# Minibinder interface with a Pasteurellaceae RHS repeat protein

A surface built mostly from β-strands poses a mixed chemical problem for a helical binder. On this RHS repeat domain-containing protein from Pasteurellaceae, tyrosine, phenylalanine and leucine side chains lie among charged and amide groups, so a partner has to cover nonpolar surface without stranding polar atoms. The structures and binding changes described here were all computed, not measured.

Target sequence, possibly one domain of the protein: MAAVIDPQGNKTAYQYRADGLLTVKTNAQGHRFQYHYDPAGRLVGLTNENHAAYRFVYDESDRVIWEKGFDDKLTQYEYDENGQLSKQTEYGISETISPPQPSIRETA

Starting 83-residue minibinder: QNDPGFRLTPEDVRIALPVIRRLSPSLRRRAEEVLRLAERGQKRAAQRALKSLRRSATGSPRNRKYLIQAGGLFVNDFFDENQ

Computed backbone of the complex, before any changes:
Amino acid sequence: MAAVIDPQGNKTAYQYRADGLLTVKTNAQGHRFQYHYDPAGRLVGLTNENHAAYRFVYDESDRVIWEKGFDDKLTQYEYDENGQLSKQTEYGISETISPPQPSIRETA
Amino acid sequence: QNDPGFRLTPEDVRIALPVIRRLSPSLRRRAEEVLRLAERGQKRAAQRALKSLRRSATGSPRNRKYLIQAGGLFVNDFFDENQ
Repeated sequence: MAAVIDPQGNKTAYQYRADGLLTVKTNAQGHRFQYHYDPAGRLVGLTNENHAAYRFVYDESDRVIWEKGFDDKLTQYEYDENGQLSKQTEYGISETISPPQPSIRETA
Repeated sequence: QNDPGFRLTPEDVRIALPVIRRLSPSLRRRAEEVLRLAERGQKRAAQRALKSLRRSATGSPRNRKYLIQAGGLFVNDFFDENQ
């Protein structure tokens, strides 16, 4: 764990994975911001101080295929044979669509 | 001037710069401006600039991901899905 203390004594704390990726930032007010990664180091989620979650799902080519925002808005992305984004579908909050769970759990 | 209680640490900058460098060149330049606003303690201006930048990344899920990752480091900002 690392920390930065400003001249007024305000402390911000940081926690890292072994490979150097930031996993937790705790501000001087004690608010925690959490970053979640899969085994390959790709960002799969972000949890803010209000416990709302941002999520990303990737295909086998490391392209984002699903995105779910802090407000639970869900967006699906599709790509053509050249790897270019070909379709973007935004789902309404009342739709019951569940993207694949990010692989942050992996092989515990 | 500066928002009371807003502080960007040297560690925030160290972590954010590699993320910003992954952005497309024009978005990267604008993200560096957001970083400079945050370093000067101009939280509201940085938040507005970041929101505008996220709207410019509509249709680019890769760039949106990097902007969400970086924004969480400096301004504790929620990505607005209504852009």

In the starting model, the binder's helix 1 lay against the target's Tyr14, Tyr16 and Leu22. Helix 4 covered a patch including the target's Leu43, Leu46, Tyr54 and Phe56, and helix 5 reached the target's Asn48. Each mutant was made from the best design so far and compared with it.

## Helix 1 and its neighbours

With R14K/E81N in the binder, the complex was predicted to be about as stable as before. Binder Arg14 had only grazed the target's Tyr16, and Lys14 made no lasting contact. Position 81, in helix 5, stayed clear of the target with either side chain, so there was little to lose.

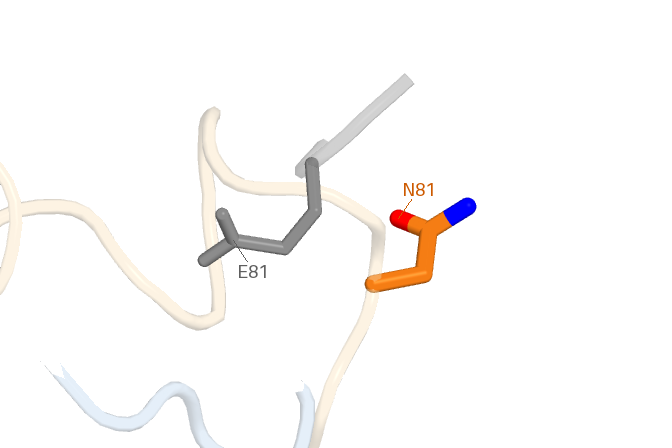
E81N, with the old binder overlaid on the new pose and no target residue near enough to draw; close-ups show old side chains in gray, new ones in orange and target residues in blue. Throughout, dashed lines are the polar contacts of just the one model drawn; some don't hold up in repeat predictions, and the text doesn't count them.

The next mutant was R7Q/E11I, and predicted binding held. Binder Glu11 had packed on the target's Tyr14 and hydrogen-bonded to Tyr16. Ile11 gave up that bond but packed on the target's Val4 as well as Tyr14, which may have been an even trade. Loop position 7 remained marginal.

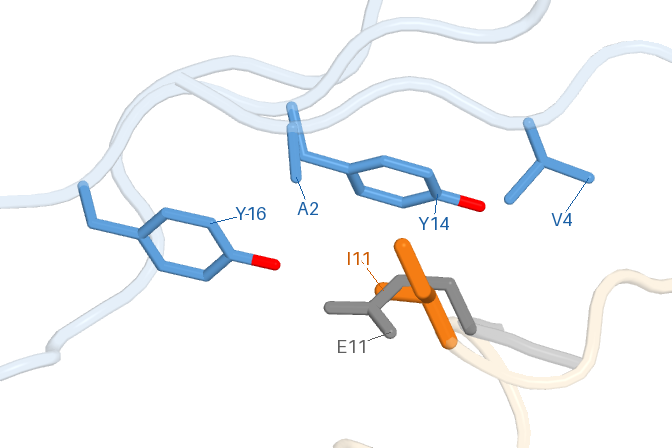
E11I beside target Ala2, Val4, Tyr14 and Tyr16.

The model suggested that D12F/R64W left affinity lower than before. Both substitutions removed salt bridges, from binder Asp12 to the target's Lys25 and from binder Arg64, in helix 4, to the target's Glu67. The binder took a different pose, with Phe12 on the target's Ala2, Val4 and Tyr14, and Trp64 on its Phe56 and Val64 and hydrogen-bonded to its Tyr58. The new aromatic contacts apparently did not replace the charge pairs.

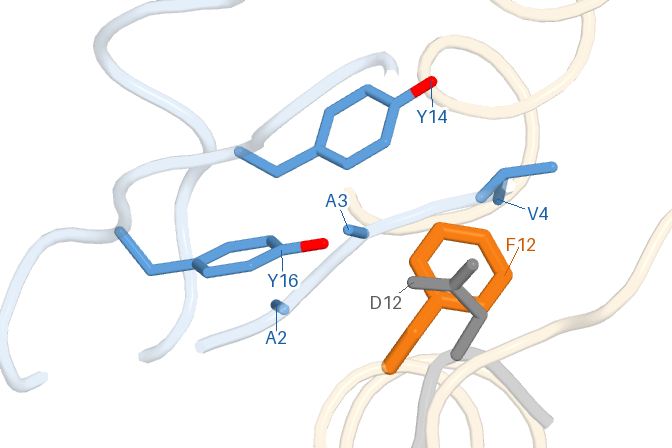
D12F with target Ala2, Ala3, Val4, Tyr14 and Tyr16, the old binder overlaid on the new pose.

## Helices 4 and 5 across the sheet

Relative to the best design so far, Q69K/F78I greatly weakened the predicted association. Binder Lys69 still packed on the target's Leu43, but Ile78 lost the contact Phe78 had made with the target's Asn48. The pose shifted: binder Lys65 gained a salt bridge to the target's Asp62, while binder Ile15 left the target's Leu22. Either the lost ring or a new charge beside a leucine could have been responsible.

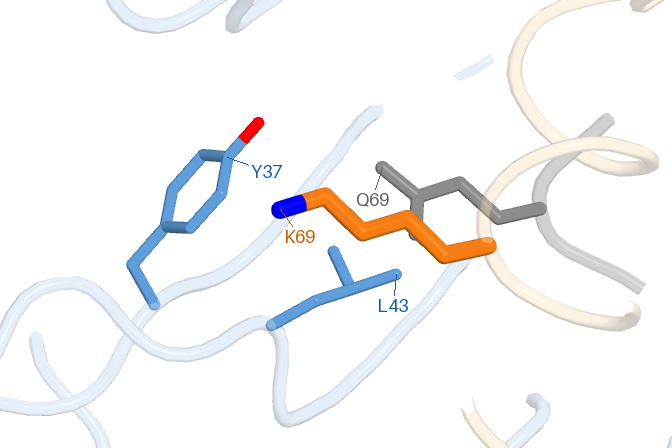
Q69K beside target Tyr37 and Leu43.

Carrying E11D/R64Q, the modelled complex appeared far less stable, and the binder could not be placed reliably. Asp is shorter than binder Glu11, which had reached the target's Tyr16, and neutral Gln cannot form binder Arg64's salt bridge. The earlier tolerance of Ile11 cast more suspicion on position 64, without settling the matter.

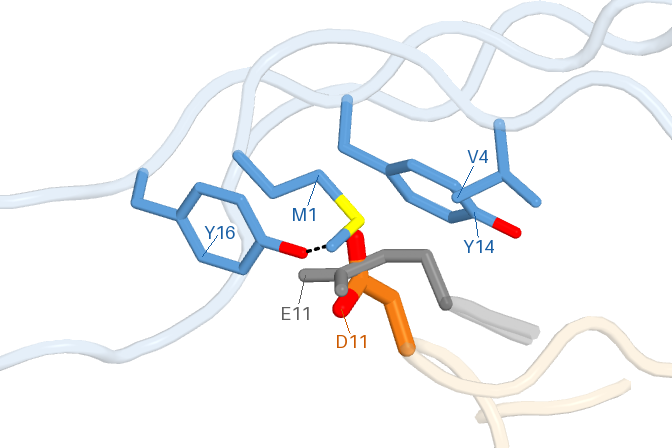
E11D with target Met1, Val4, Tyr14 and Tyr16.

Predicted binding after F79G/E81K was about the same. Binder Phe79 had only brushed the target's Phe70, and Gly79 made a backbone hydrogen bond to the target's Glu49. Position 81 remained out of contact, which probably explains why reversing its charge mattered so little.

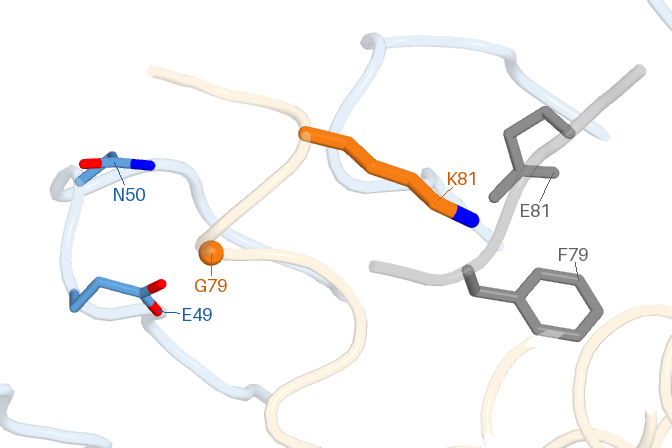
F79G/E81K near target Glu49 and Asn50, the old binder overlaid on the new pose.

Once the binder acquired K65L/N76E, the complex was expected to be about as stable as before. Binder Lys65 had packed on the target's Phe56 and Tyr58, and Leu65 added Leu43. Binder Asn76 had made only glancing contacts, whereas Glu76 paired with the target's Lys25, hydrogen-bonded to Asn27 and packed on Phe33. The backbone of binder Gly59 also bonded to the target's Gln88. Why these additions brought no gain was unclear.

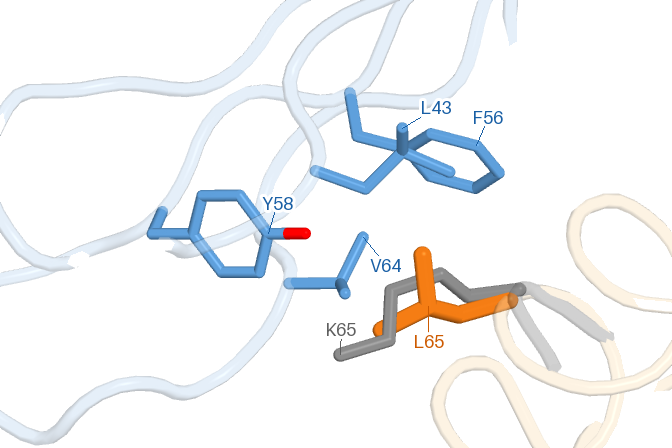
K65L among target Leu43, Phe56, Tyr58 and Val64.

For K65F/F78Y, predicted binding worsened. Binder Phe65 covered the same target residues as Leu65 had, while Tyr78 lost Phe78's hold on the target's Asn48. A new hydrogen bond from binder Asp3 to the target's Gln29 did not make up the difference. As in the Ile78 mutant, replacing Phe78 accompanied a decline, though neither substitution was tested alone.

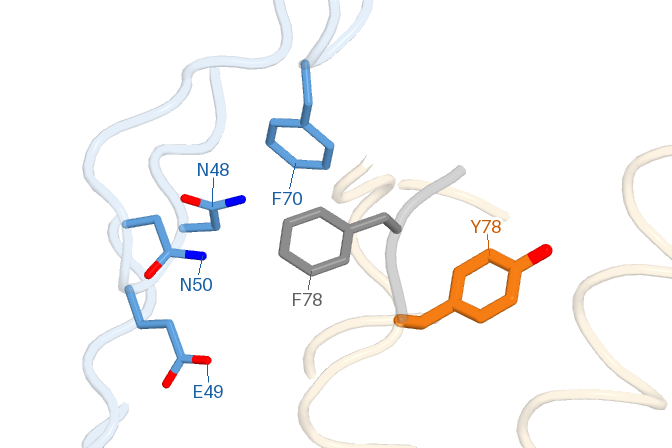
F78Y near target Asn48, Glu49, Asn50 and Phe70.

According to the model, K65V/N76E left affinity higher than before, and this mutant became the best design so far. Binder Val65 packed on the target's Leu43 and Phe56, giving up Tyr58. Binder Glu76 hydrogen-bonded to the target's Asn27, and binder Arg64 now also packed against its partner, Glu67. The mutant differed from K65L/N76E only at position 65, so valine was favored over leucine alongside Glu76, perhaps because a smaller side chain let the helix seat better.

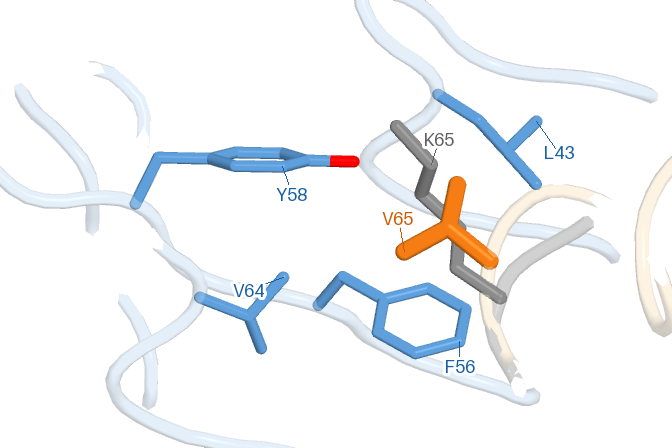
K65V among target Leu43, Phe56, Tyr58 and Val64.

Against this new reference, G59A/E76D sharply weakened the computed association. Binder Asp76, one methylene shorter than Glu, no longer reached the target's Asn27, and binder Phe79 lost the packing and backbone hydrogen bond it had by then formed with the target's Asn48. Ala59 also lost the binder loop's light touch on the target's Leu85 and Gln88, possibly because that backbone needed glycine's flexibility.

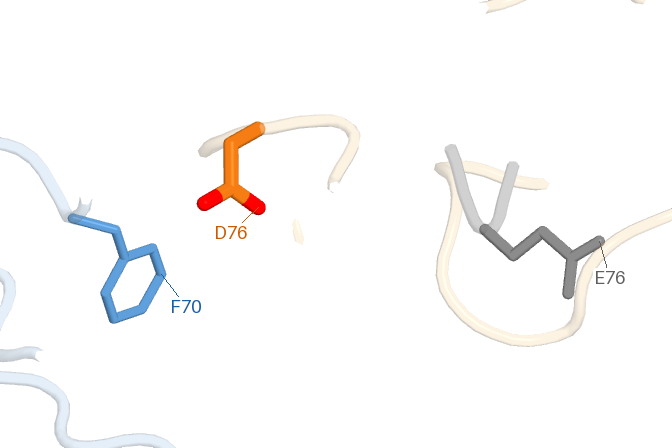
E76D with target Phe70, the old binder overlaid on the new pose.

## The start of helix 4 and the preceding loop

Carrying E11K/R64K, the complex appeared far less stable in the prediction, with no dependable pose. Binder Arg64 had both paired with the target's Glu67 and hydrogen-bonded to its Tyr54. Lysine keeps the charge but lacks the broad guanidinium group that can serve several partners at once. The charge reversal at binder position 11 may also have contributed.

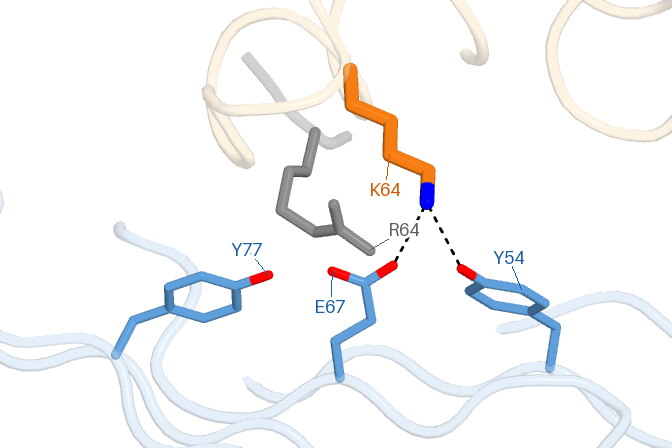
R64K beside target Tyr54, Glu67 and Tyr77.

Computed binding after T58S/F74L was stronger, and both substitutions were carried forward. Binder Ser58 grazed the target's Gln88 and Glu90, where Thr58 had grazed only Gln88. Position 74, in helix 4, had no steady contact before or after, and binder Phe79 even lost its backbone bond to the target's Asn48. The contacts did not account for the gain.

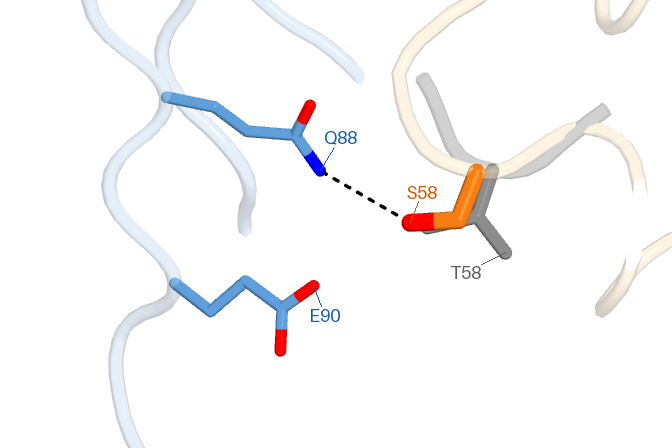
T58S near target Gln88 and Glu90.

With R7N/P61F in the binder, the complex was predicted to be much less stable. Position 7 stayed peripheral. Binder Pro61 had rested on the target's Val64 and Tyr77, whereas the bulkier Phe61 lay on Tyr77, Tyr79 and Leu85. The pose moved, binder Arg64 lost its bond to the target's Tyr54 and its packing on Glu67, and binder Val65 left the target's Leu43. The ring seemed to have displaced helix 4.

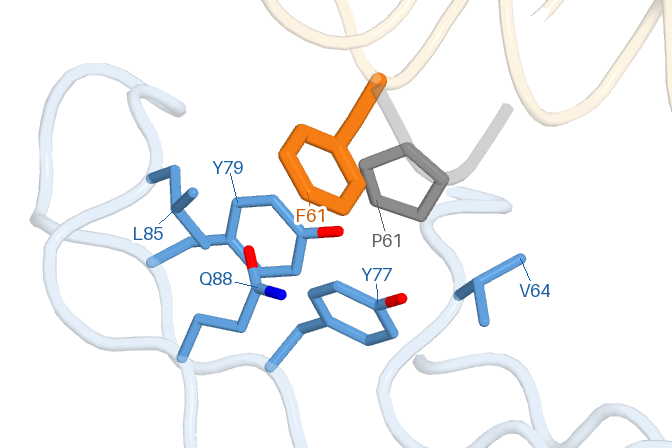
P61F with target Val64, Tyr77, Tyr79, Leu85 and Gln88.

The pair V34A/R62Q came next, and predicted binding worsened markedly. Neither original residue had held a steady target contact, and binder Gln62 merely brushed the target's Tyr58, Asp62 and Val64. Yet binder Arg64 lost its packing on the target's Glu67, and binder Phe78 lost its packing on the target's Phe70. The cause may have been indirect, such as poorer internal packing around helix 2, where Val34 sat.

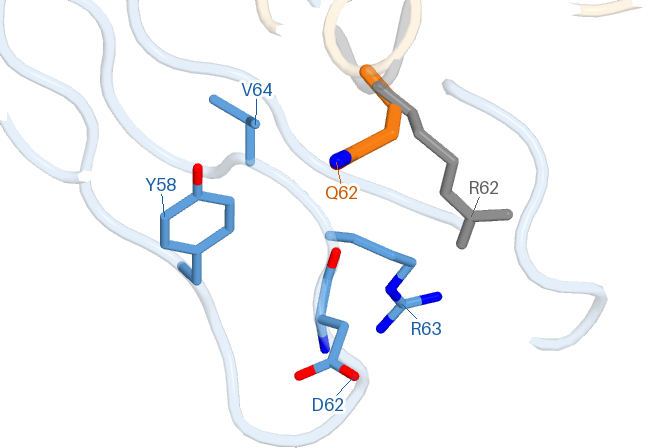
R62Q near target Tyr58, Asp62, Arg63 and Val64.

## The chain ends and helix 1

The model indicated that N2R/P18A left affinity about where it was. Neither the binder's N-terminal loop position 2 nor its helix 1 position 18 engaged the target, before or after. Binder Phe79 picked up packing on the target's His31, to no evident benefit.

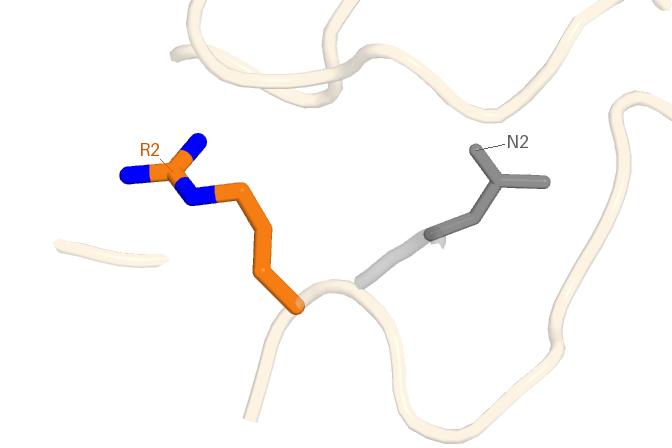
N2R, the old binder overlaid on the new pose, with no target residue near enough to draw.

Relative to the best design so far, I15G/L73E severely weakened the modelled association and left the binder's placement uncertain. Binder Ile15 had packed on the target's Tyr14, Tyr16 and Leu22, and glycine both removes that side chain and tends to destabilize helices. Binder Leu73 had lightly touched the target's Leu22, Lys25 and Tyr35, a partly nonpolar setting that may not suit a carboxylate.

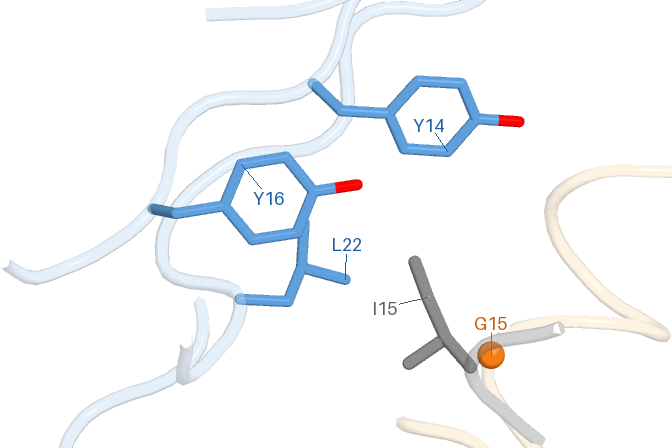
I15G with target Tyr14, Tyr16 and Leu22, the mutant overlaid on the earlier design's pose.

Carrying E81T/Q83D, the computed complex appeared about as stable as the best design so far. Binder Thr81 skimmed the target's Phe70 just as Glu81 had, and the terminal position 83 stayed free. Position 81 had now tolerated Asn, Lys and Thr.

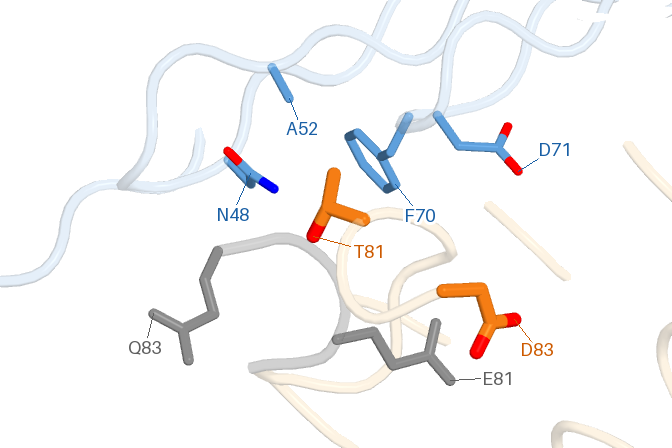
E81T/Q83D with target Asn48, Ala52, Phe70 and Asp71, the old binder overlaid on the new pose.

Predicted binding after R7Q/D12L was far weaker. Binder Leu12 packed on the target's Val4 and Tyr14 but could reproduce neither Asp12's hydrogen bond to Tyr14 nor its salt bridge to Lys25. The pose shifted, binder Thr9 lost its contacts with the target's Val4 and Tyr14, and binder Glu11 came off Tyr14. R7Q had been tolerated earlier and remained peripheral, so D12L was the likelier cause.

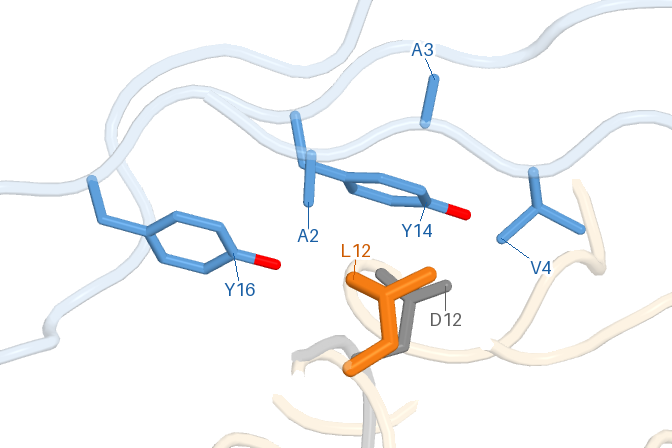
D12L with target Ala2, Ala3, Val4, Tyr14 and Tyr16, the old binder overlaid on the new pose.

## The interface as a whole

The best design overall carried T58S/K65V/F74L/N76E. It was predicted to bind better than the starting design, with a confidently modelled interface.

Final sequence: QNDPGFRLTPEDVRIALPVIRRLSPSLRRRAEEVLRLAERGQKRAAQRALKSLRRSASGSPRNRVYLIQAGGLLVEDFFDENQ

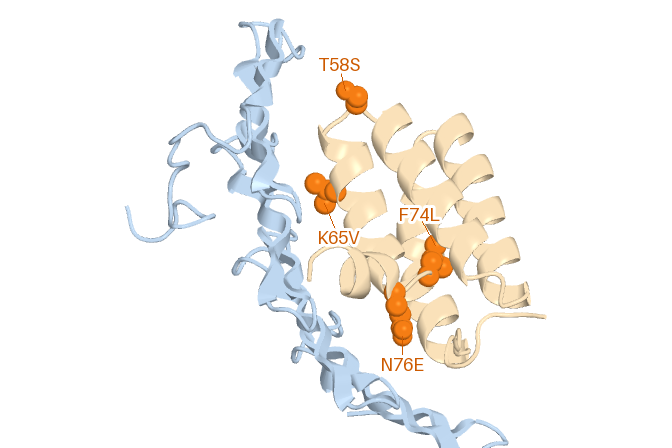
The final complex, with the target in pale blue, the binder in pale orange and side chains that differ from the start as orange spheres.

Because substitutions came in pairs, most preferences at single positions were inferences. On helix 1, the predictions favored a carboxylate at binder position 12 for the target's Tyr14 and Lys25, supported by Thr9, and a hydrophobic Ile15 over the target's Tyr14, Tyr16 and Leu22. Position 11 accepted Glu or Ile.

On helix 4, they favored a compact Pro61, Arg64 for the target's Glu67 and Tyr54, and a small nonpolar Val65 on the target's Leu43 and Phe56. Binder Ile68, never varied, covered the target's Leu46, Tyr54 and Phe56, while Gln69 lay on Leu43 and the Gly59 backbone bonded to the target's Gln88. On helix 5, they favored Glu76, long enough to reach the target's Asn27, and Phe78 against the target's Leu46 and Phe70. Binder Phe79 finished on the target's Phe33 and Asn48, though it had been replaceable in the starting design.

The binder's chain ends offered the most freedom. The predictions argued against trading salt bridges for hydrophobic bulk, enlarging position 61, shortening Glu76, stripping Ile15, or assuming that a residue without target contacts was safe to change.